Designing a minibinder against FabZ

The target is the 3-hydroxyacyl-[acyl-carrier-protein] dehydratase FabZ from a BD1-7 clade bacterium.

Target sequence: MPTPLQCEKQDNKVRADIAITDDLLYFPGHFPGQPILPGFAMIDWVMQLAQSHFELPLEAFEPMQMEVVKFKNVVQPGITITLDVEYRNERVYYVISSDQGEHCSGRILVNQTDT

Starting binder: SEEERRKLRKKVVKIAKKYGVDDPEPEEFLKMVQELLKEAKNMSPREKFIFYDIADQYVYLNQ

The predicted pose of the binder on its target:
Amino acid sequence: MPTPLQCEKQDNKVRADIAITDDLLYFPGHFPGQPILPGFAMIDWVMQLAQSHFELPLEAFEPMQMEVVKFKNVVQPGITITLDVEYRNERVYYVISSDQGEHCSGRILVNQTDT
Amino acid sequence: SEEERRKLRKKVVKIAKKYGVDDPEPEEFLKMVQELLKEAKNMSPREKFIFYDIADQYVYLNQ
């Protein structure tokens, strides 16, 4: 995950602004035309934010259980996206957006350890 | 390399075919996304980028 321009945590919510630049996409010559930031990469970044900021164990997403996943507008280089991540009710809620609108959103179940 | 890319494409295709890549139901789409993320979990950062780039084709084509 790239270093955010801003990253702010408040209670059970984290907001990170990430600039999407051409050099983030290591795909020179992979496809003709415009590179796209994969939607799956953004979900991976959400999980990294949640594990880091909410102190979730590595096993929190094993097995991976998504209750909602939506992919909307594609992300291309030249914009800044905002990752809004909230941890509540044993779930990670996320919305990824920019001034172009929503790019993806979802809800991931967090596996509780047997404590 | 192109060999590495072909190996990762085969993994993506194998998973996508299980869930009706041409005509997925909403529940099947969710399961496909879950399984793709699980498959990538232990991949290197380089392998993840290649895998996700290939997988993205099945996400936006089938929405």
């Amino acid at each position: 995950m790239p270093t955010p321009l801003q990253c702010e945590k408040q209670d059970n919510k984290v907001r990170a602004d990430i600039a999407i630049t051409d050099d983030l996409l290591y795909f020179p010559g992979h496809f003709p035309g415009q590179p796209i930031l994969p939607g799956f990469a953004m979900i991976d970044w959400v999980m990294q934010l949640a594990q880091s900021h909410f102190e979730l164990p590595l096993e929190a997403f094993e097995p991976m259980q998504m209750e909602v996943v939506k992919f909307k507008n594609v992300v291309q280089p030249g914009i800044t996206i905002t990752l809004d991540v909230e941890y509540r009710n044993e779930r990670v809620y996320y919305v990824i957006s920019s001034d172009q609108g929503e790019h993806c959103s979802g809800r991931i179940l967090v596996n509780q350890t047997d404590t | 390399s192109e060999e590495e890319r072909r190996k990762l494409r085969k993994k993506v295709v194998k998973i996508a075919k299980k869930y009706g890549v041409d005509d997925p139901e909403p529940e099947e789409f969710l399961k496909m996304v879950q399984e793709l993320l699980k498959e990538a979990k232990n991949m290197s950062p380089r392998e993840k980028f290649i895998f996700y780039d290939i997988a993205d084709q099945y996400v936006y084509l089938n929405q």

None of these binders has been made or tested, and every structure and binding effect is a computed prediction.

The first trial makes Q34→S in the binder's second helix and D53→E in its third. Predicted affinity is higher. Serine keeps the hydrogen bond to the backbone of target M66, and binder V33 and L37 now touch that methionine, perhaps because the smaller residue lets the helix settle closer. E53 only grazes the target, where aspartate lay against its F27 and F31. This becomes the working design.

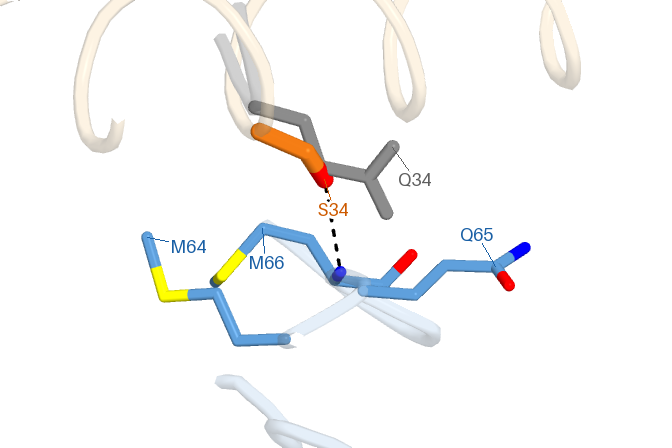
Q34→S beside target M64, Q65 and M66, with the old side chain gray, the new one orange and target residues blue. In every panel, a dashed line is a polar contact in that particular model; the discussion ignores those that don't recur across predictions.

Next come F49→M and Y52→R, both in helix 3. The result is a large predicted loss. Methionine still touches target L25 and F27, trading Y26 for P38. Arginine keeps the tyrosine's neighbors and adds a salt bridge to target D44, but may be a poor replacement for a ring beside the target's nonpolar P38, F40 and A41.

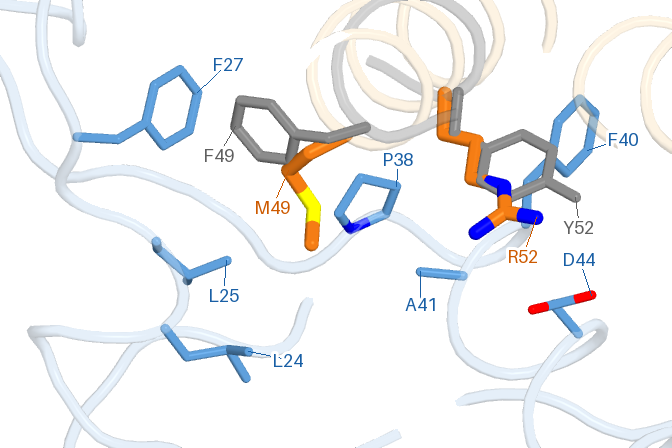
Y52→R and F49→M near target L25, F27, P38, F40 and D44.

With K48→L and Y60→F, also in helix 3, predicted affinity is much lower, and the binder cannot be placed reliably. Leucine cannot make the lysine's salt bridge to target D44, while phenylalanine removes the hydroxyl from a ring that rested on target F71 and V74. Either could be responsible.

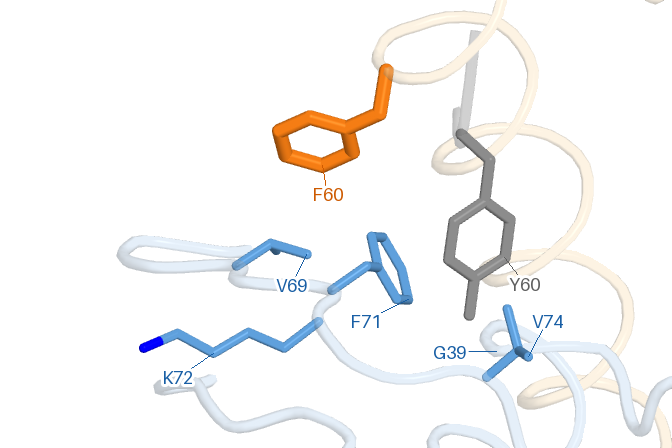
Y60→F laid onto the earlier pose, near target F71, K72 and V74.

Trying F49→W and Y52→W leaves predicted affinity about the same. W49 leaves target F27 and spreads across L24, L25, Y26, L37 and P38. W52 loses target D44 but still covers P38, F40 and A41. This surface seems to have room for larger rings without rewarding them, and the working design stays.

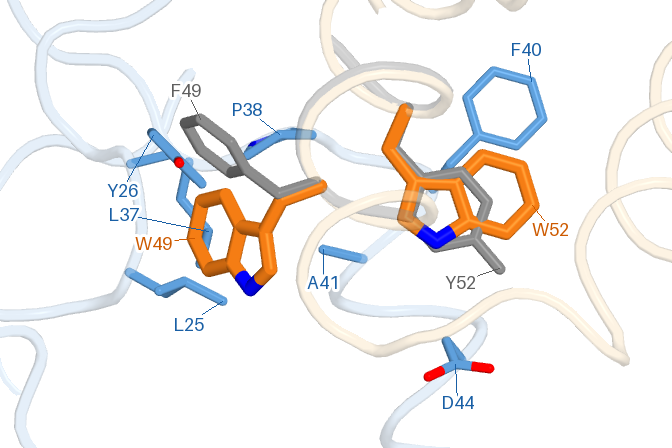
F49→W and Y52→W among target L25, Y26, P38, F40 and A41.

E53→H, on its own, brings no real predicted change. Histidine sits more firmly against target F31 and P38 and hydrogen-bonds to the backbone of I36. Elsewhere, binder F49 loses target Y26 and binder Y60 loses F71, which may cancel the benefit. The glutamate is retained.

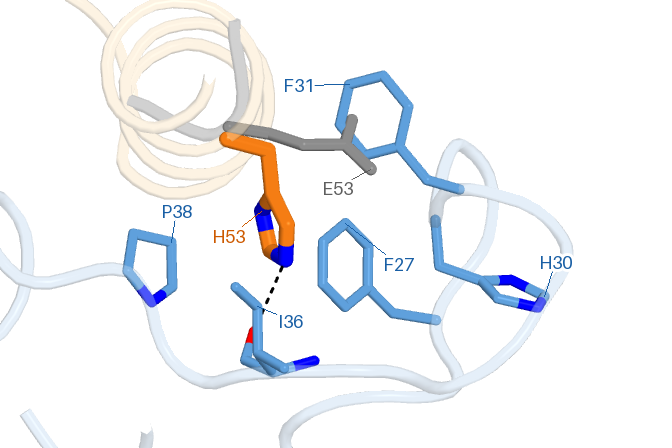
E53→H beside target F31, I36 and P38.

The next trial pairs V33→Q in helix 2 with Y60→W, for a predicted loss. Both keep their target partners, F40 and M66 for position 33 and F71 and V74 for position 60, so the contacts alone do not explain it. One possible cost is putting a polar amide between nonpolar side chains.

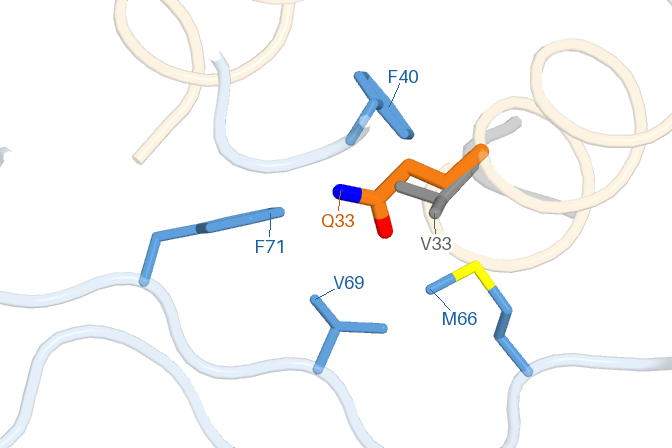
V33→Q near target F40, M66, V69 and F71.

L30→D in helix 2 and V59→A in helix 3 give a predicted gain. The leucine lay along the target loop from M66 to V69. Aspartate stays against M66 and E67 and hydrogen-bonds to the backbone of V68 and V69, suggesting that this loop offers free amide groups to a carboxylate. Alanine gives up target F71 but keeps F40. Both substitutions are carried forward.

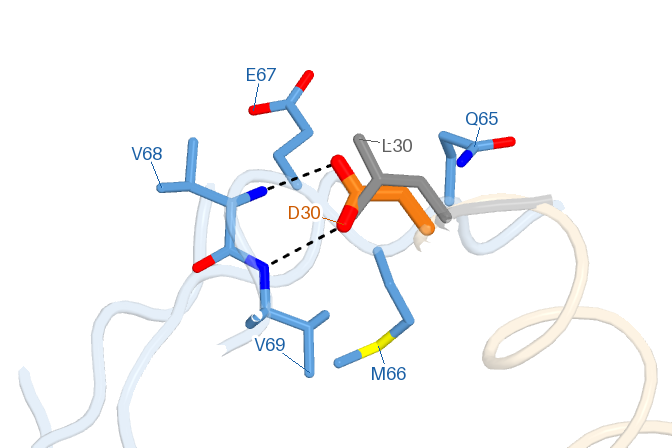
L30→D along target M66, E67, V68 and V69.

After V33→T, L37→K, R46→K and A59→P, predicted affinity is far lower, with no dependable bound structure. In helix 2, polar and charged groups replace side chains that shared target F40 and M66. In helix 3, lysine replaces an arginine bonded to the backbone of target P28, and proline may distort the helix. There are too many plausible causes to single one out.

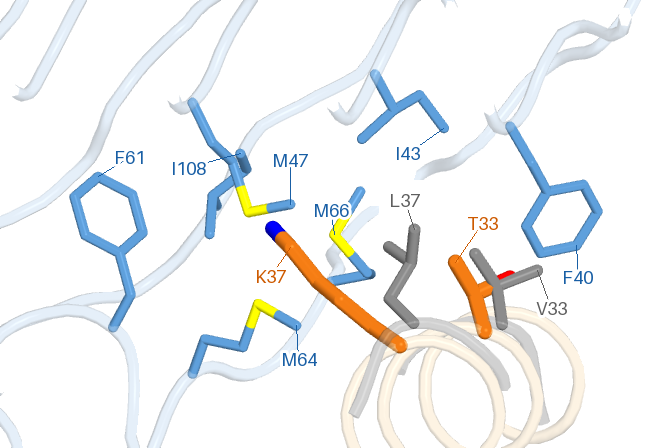
L37→K and V33→T laid onto the earlier pose, near target F40, I43, M64 and M66.

K31→R and V33→F in helix 2 come with F49→Y and E53→D in helix 3. Predicted affinity is lower. R31, like the lysine, only brushes target Q65. F33 reaches target F71 but loses M66, Y49 shifts from target L25, H30 and P38 to F27 and A41, and D53 adds a hydrogen bond to target H30. Binder F29, L37 and A59 each lose nonpolar contact, so the bulkier ring at 33 may be crowding its neighbors.

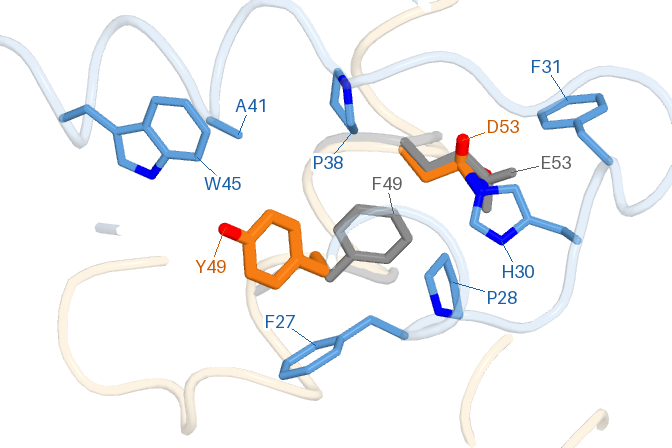
F49→Y and E53→D near target F27, H30, F31, P38 and A41.

Another trial combines L36→M and K38→Q in helix 2 with Y60→R and L61→E in helix 3. Predicted affinity is higher. Arginine keeps the tyrosine's contact with target F71 and V74 and adds a hydrogen bond to the backbone of K72, a plausible benefit of a long side chain with a polar tip. Q38 adds a hydrogen bond to target E62, M36 stays on target F40, and position 61 still has no steady partner. All four enter the working design.

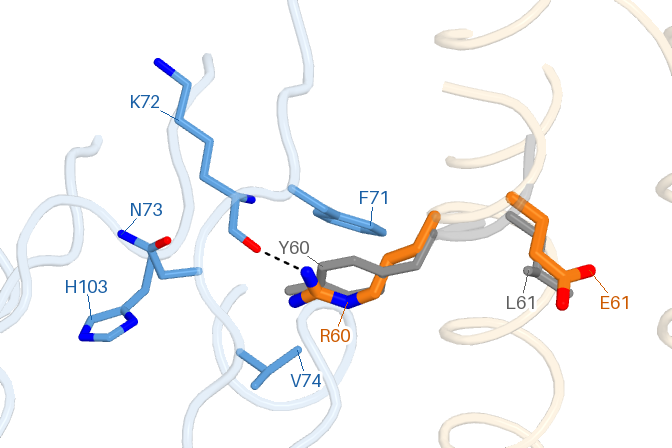
Y60→R and L61→E with target F71, K72, N73 and V74.

P24→M, in the loop before helix 2, yields a predicted gain. Neither residue makes steady contact with the target. Binder V33 regains target M66, while other binder residues lose contacts with target F61 and M64. These shifts offer no clear explanation, and the effect may be indirect. The methionine is kept.

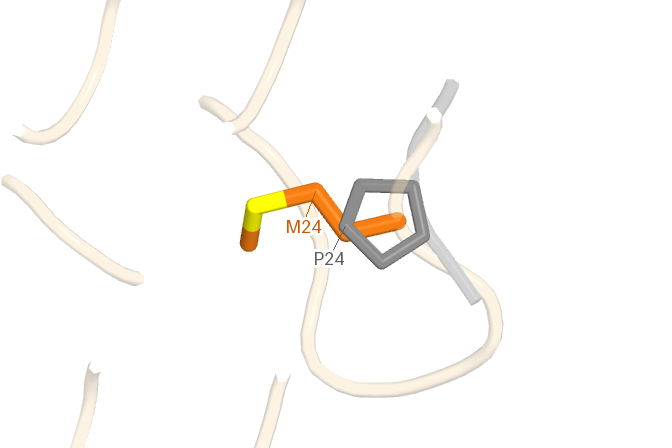
P24→M, with no target residue close enough to be drawn.

With R5→P in helix 1, V33→I and E53→Q, predicted affinity is higher. Isoleucine holds target F40, M66 and V69 and extends to F71, apparently filling this nonpolar patch better than valine. Glutamine keeps target F31, adds P35 and P38, and hydrogen-bonds to the backbone of I36. Histidine made that bond without a gain, so it may not be the cause. Proline gives up the arginine's contact with target F31. All three are adopted.

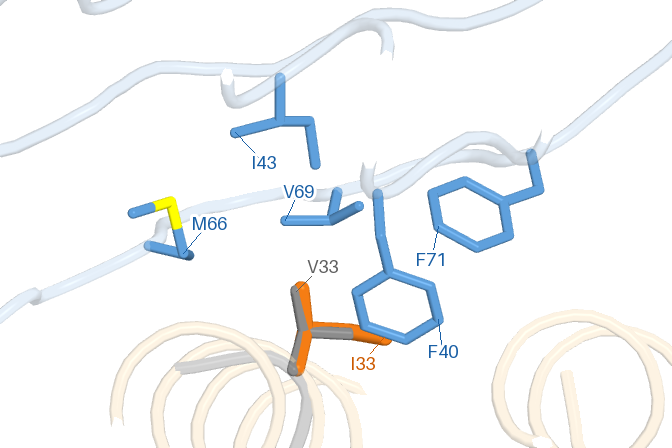
V33→I among target F40, M66, V69 and F71.

D56→V and A59→Y, about a turn apart in helix 3, produce a large predicted loss. Valine still touches target I36 and P38 but loses F40 and the aspartate's hydrogen bond to the backbone of G39. Tyrosine finds no steady contact where alanine met target F40 and F71, suggesting that it is too big for the space.

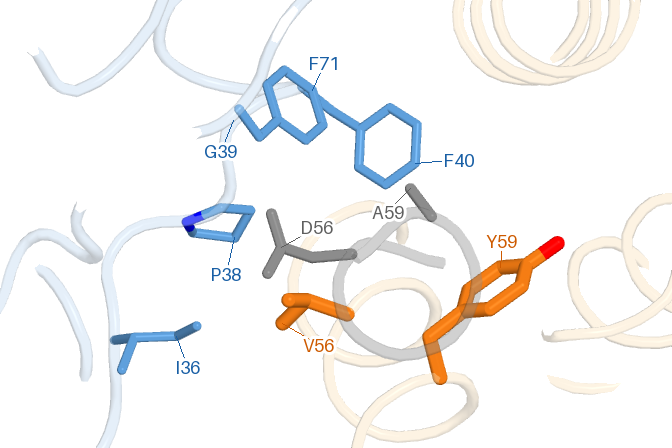
D56→V and A59→Y near target I36, P38, G39, F40 and F71.

Under S34→D, L37→V, R46→K and A55→G, predicted affinity is much lower, and the binding position becomes uncertain. Aspartate puts a charge where serine bonded to the backbone of target M66. Valine and glycine trim side chains that lay against target F40, and glycine may also loosen helix 3. Lysine replaces the arginine at target F27 and P28. Their separate effects cannot be told apart.

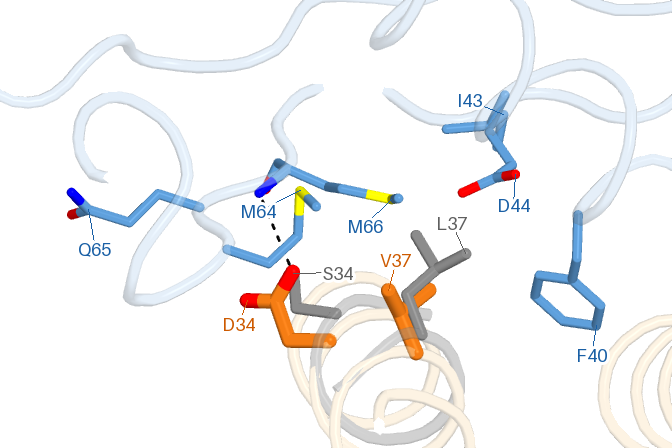
L37→V and S34→D laid onto the earlier pose, near target F40, I43, M64 and M66.

F29→I in helix 2 and Q63→V at the binder's C-terminus lead to a steep predicted loss. Phenylalanine rested on target V69, and glutamine lay against target F71 and hydrogen-bonded to its backbone. Neither replacement holds a steady contact, and binder I33 loses F71 too. Shorter, branched side chains seem unable to reach this edge of the site.

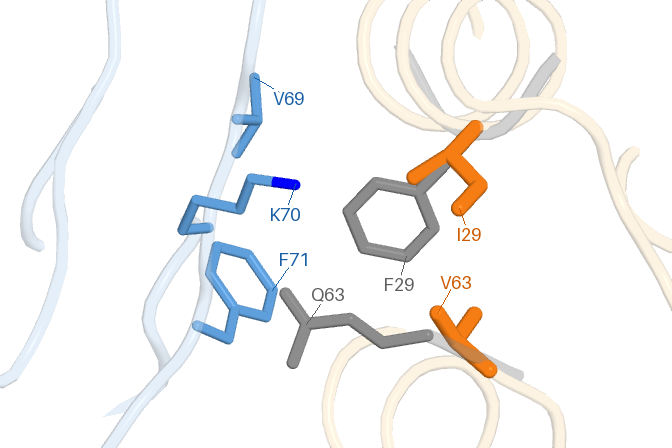
Q63→V and F29→I beside target V69, K70 and F71.

The next set is F29→Y, Q38→E, R46→M and A59→R. Predicted affinity is far lower. Y29 adds target F71 and E38 bonds to the backbone of target M64. However, M46 loses target F27 and the backbone bond to P28, which its side chain cannot donate. R59 loses target F40, and neighboring binder R60 loses F71. The missing arginine bond and crowding at 59 are both likely contributors.

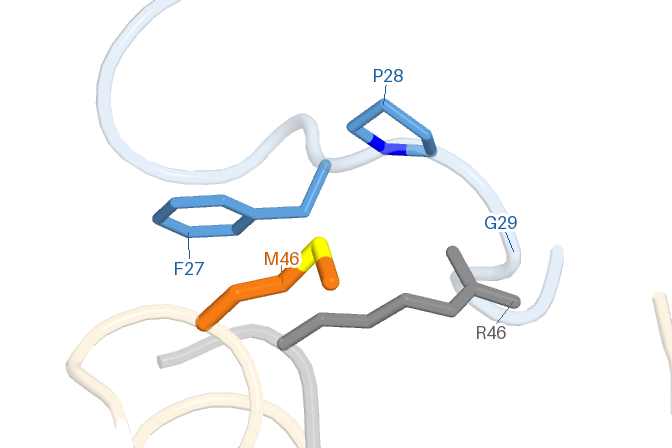
R46→M beside target F27, P28 and G29.

Q38→V and F49→L leave predicted affinity essentially unchanged. Valine rests on target M64, which glutamine only skimmed, and leucine meets the same target L25, F27 and P38 as phenylalanine. Position 49 therefore appears not to need a ring. Neither substitution is taken up.

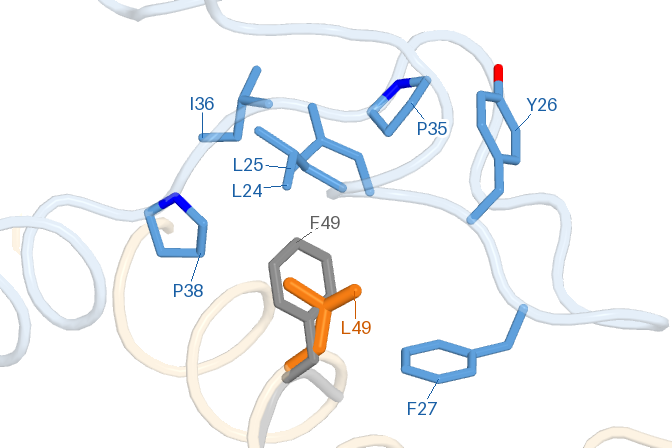
F49→L among target L25, F27 and P38.

The best design overall is the working design reached with R5→P, V33→I and E53→Q. Its modelled interface is confident, and its predicted affinity is much higher than that of the start.

Final binder: SEEEPRKLRKKVVKIAKKYGVDDMEPEEFDKMISEMLQEAKNMSPREKFIFYQIADQYARENQ

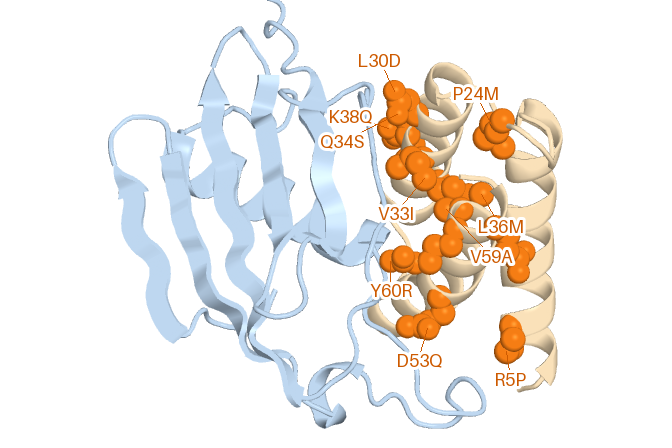
The whole final complex, with the target pale blue, the binder pale orange and side chains that differ from the start as orange spheres.

Most substitutions came in groups, so the preferences at individual positions are inferences. The predictions favor a nonpolar center around target F40, with binder I33 and L37 also reaching M66, methionine or leucine at 36, and small residues at 55 and 59. They favor an aromatic ring at binder 52 over target P38, F40 and A41, and phenylalanine at 29 against target V69. Position 49 accepts phenylalanine, leucine or tryptophan near target L25 and P38.

Around that center, the predictions favor polar groups that meet the backbone of the target's loops. Binder D30 pairs with target V68 and V69, S34 with M66, R46 with P28, Q53 with I36, D56 with G39, R60 with K72 and Q63 with F71. Binder K41 and K48 supply positive charges for target E62 and D44.

The changes to avoid, judging by the predicted losses they accompany, are polar or oversized residues at binder 33, a charged or shorter one at 37, arginine at 52, and bulk or proline at 59. The same goes for giving up the hydrogen bonds and salt bridge made by binder R46, K48, D56 and Q63.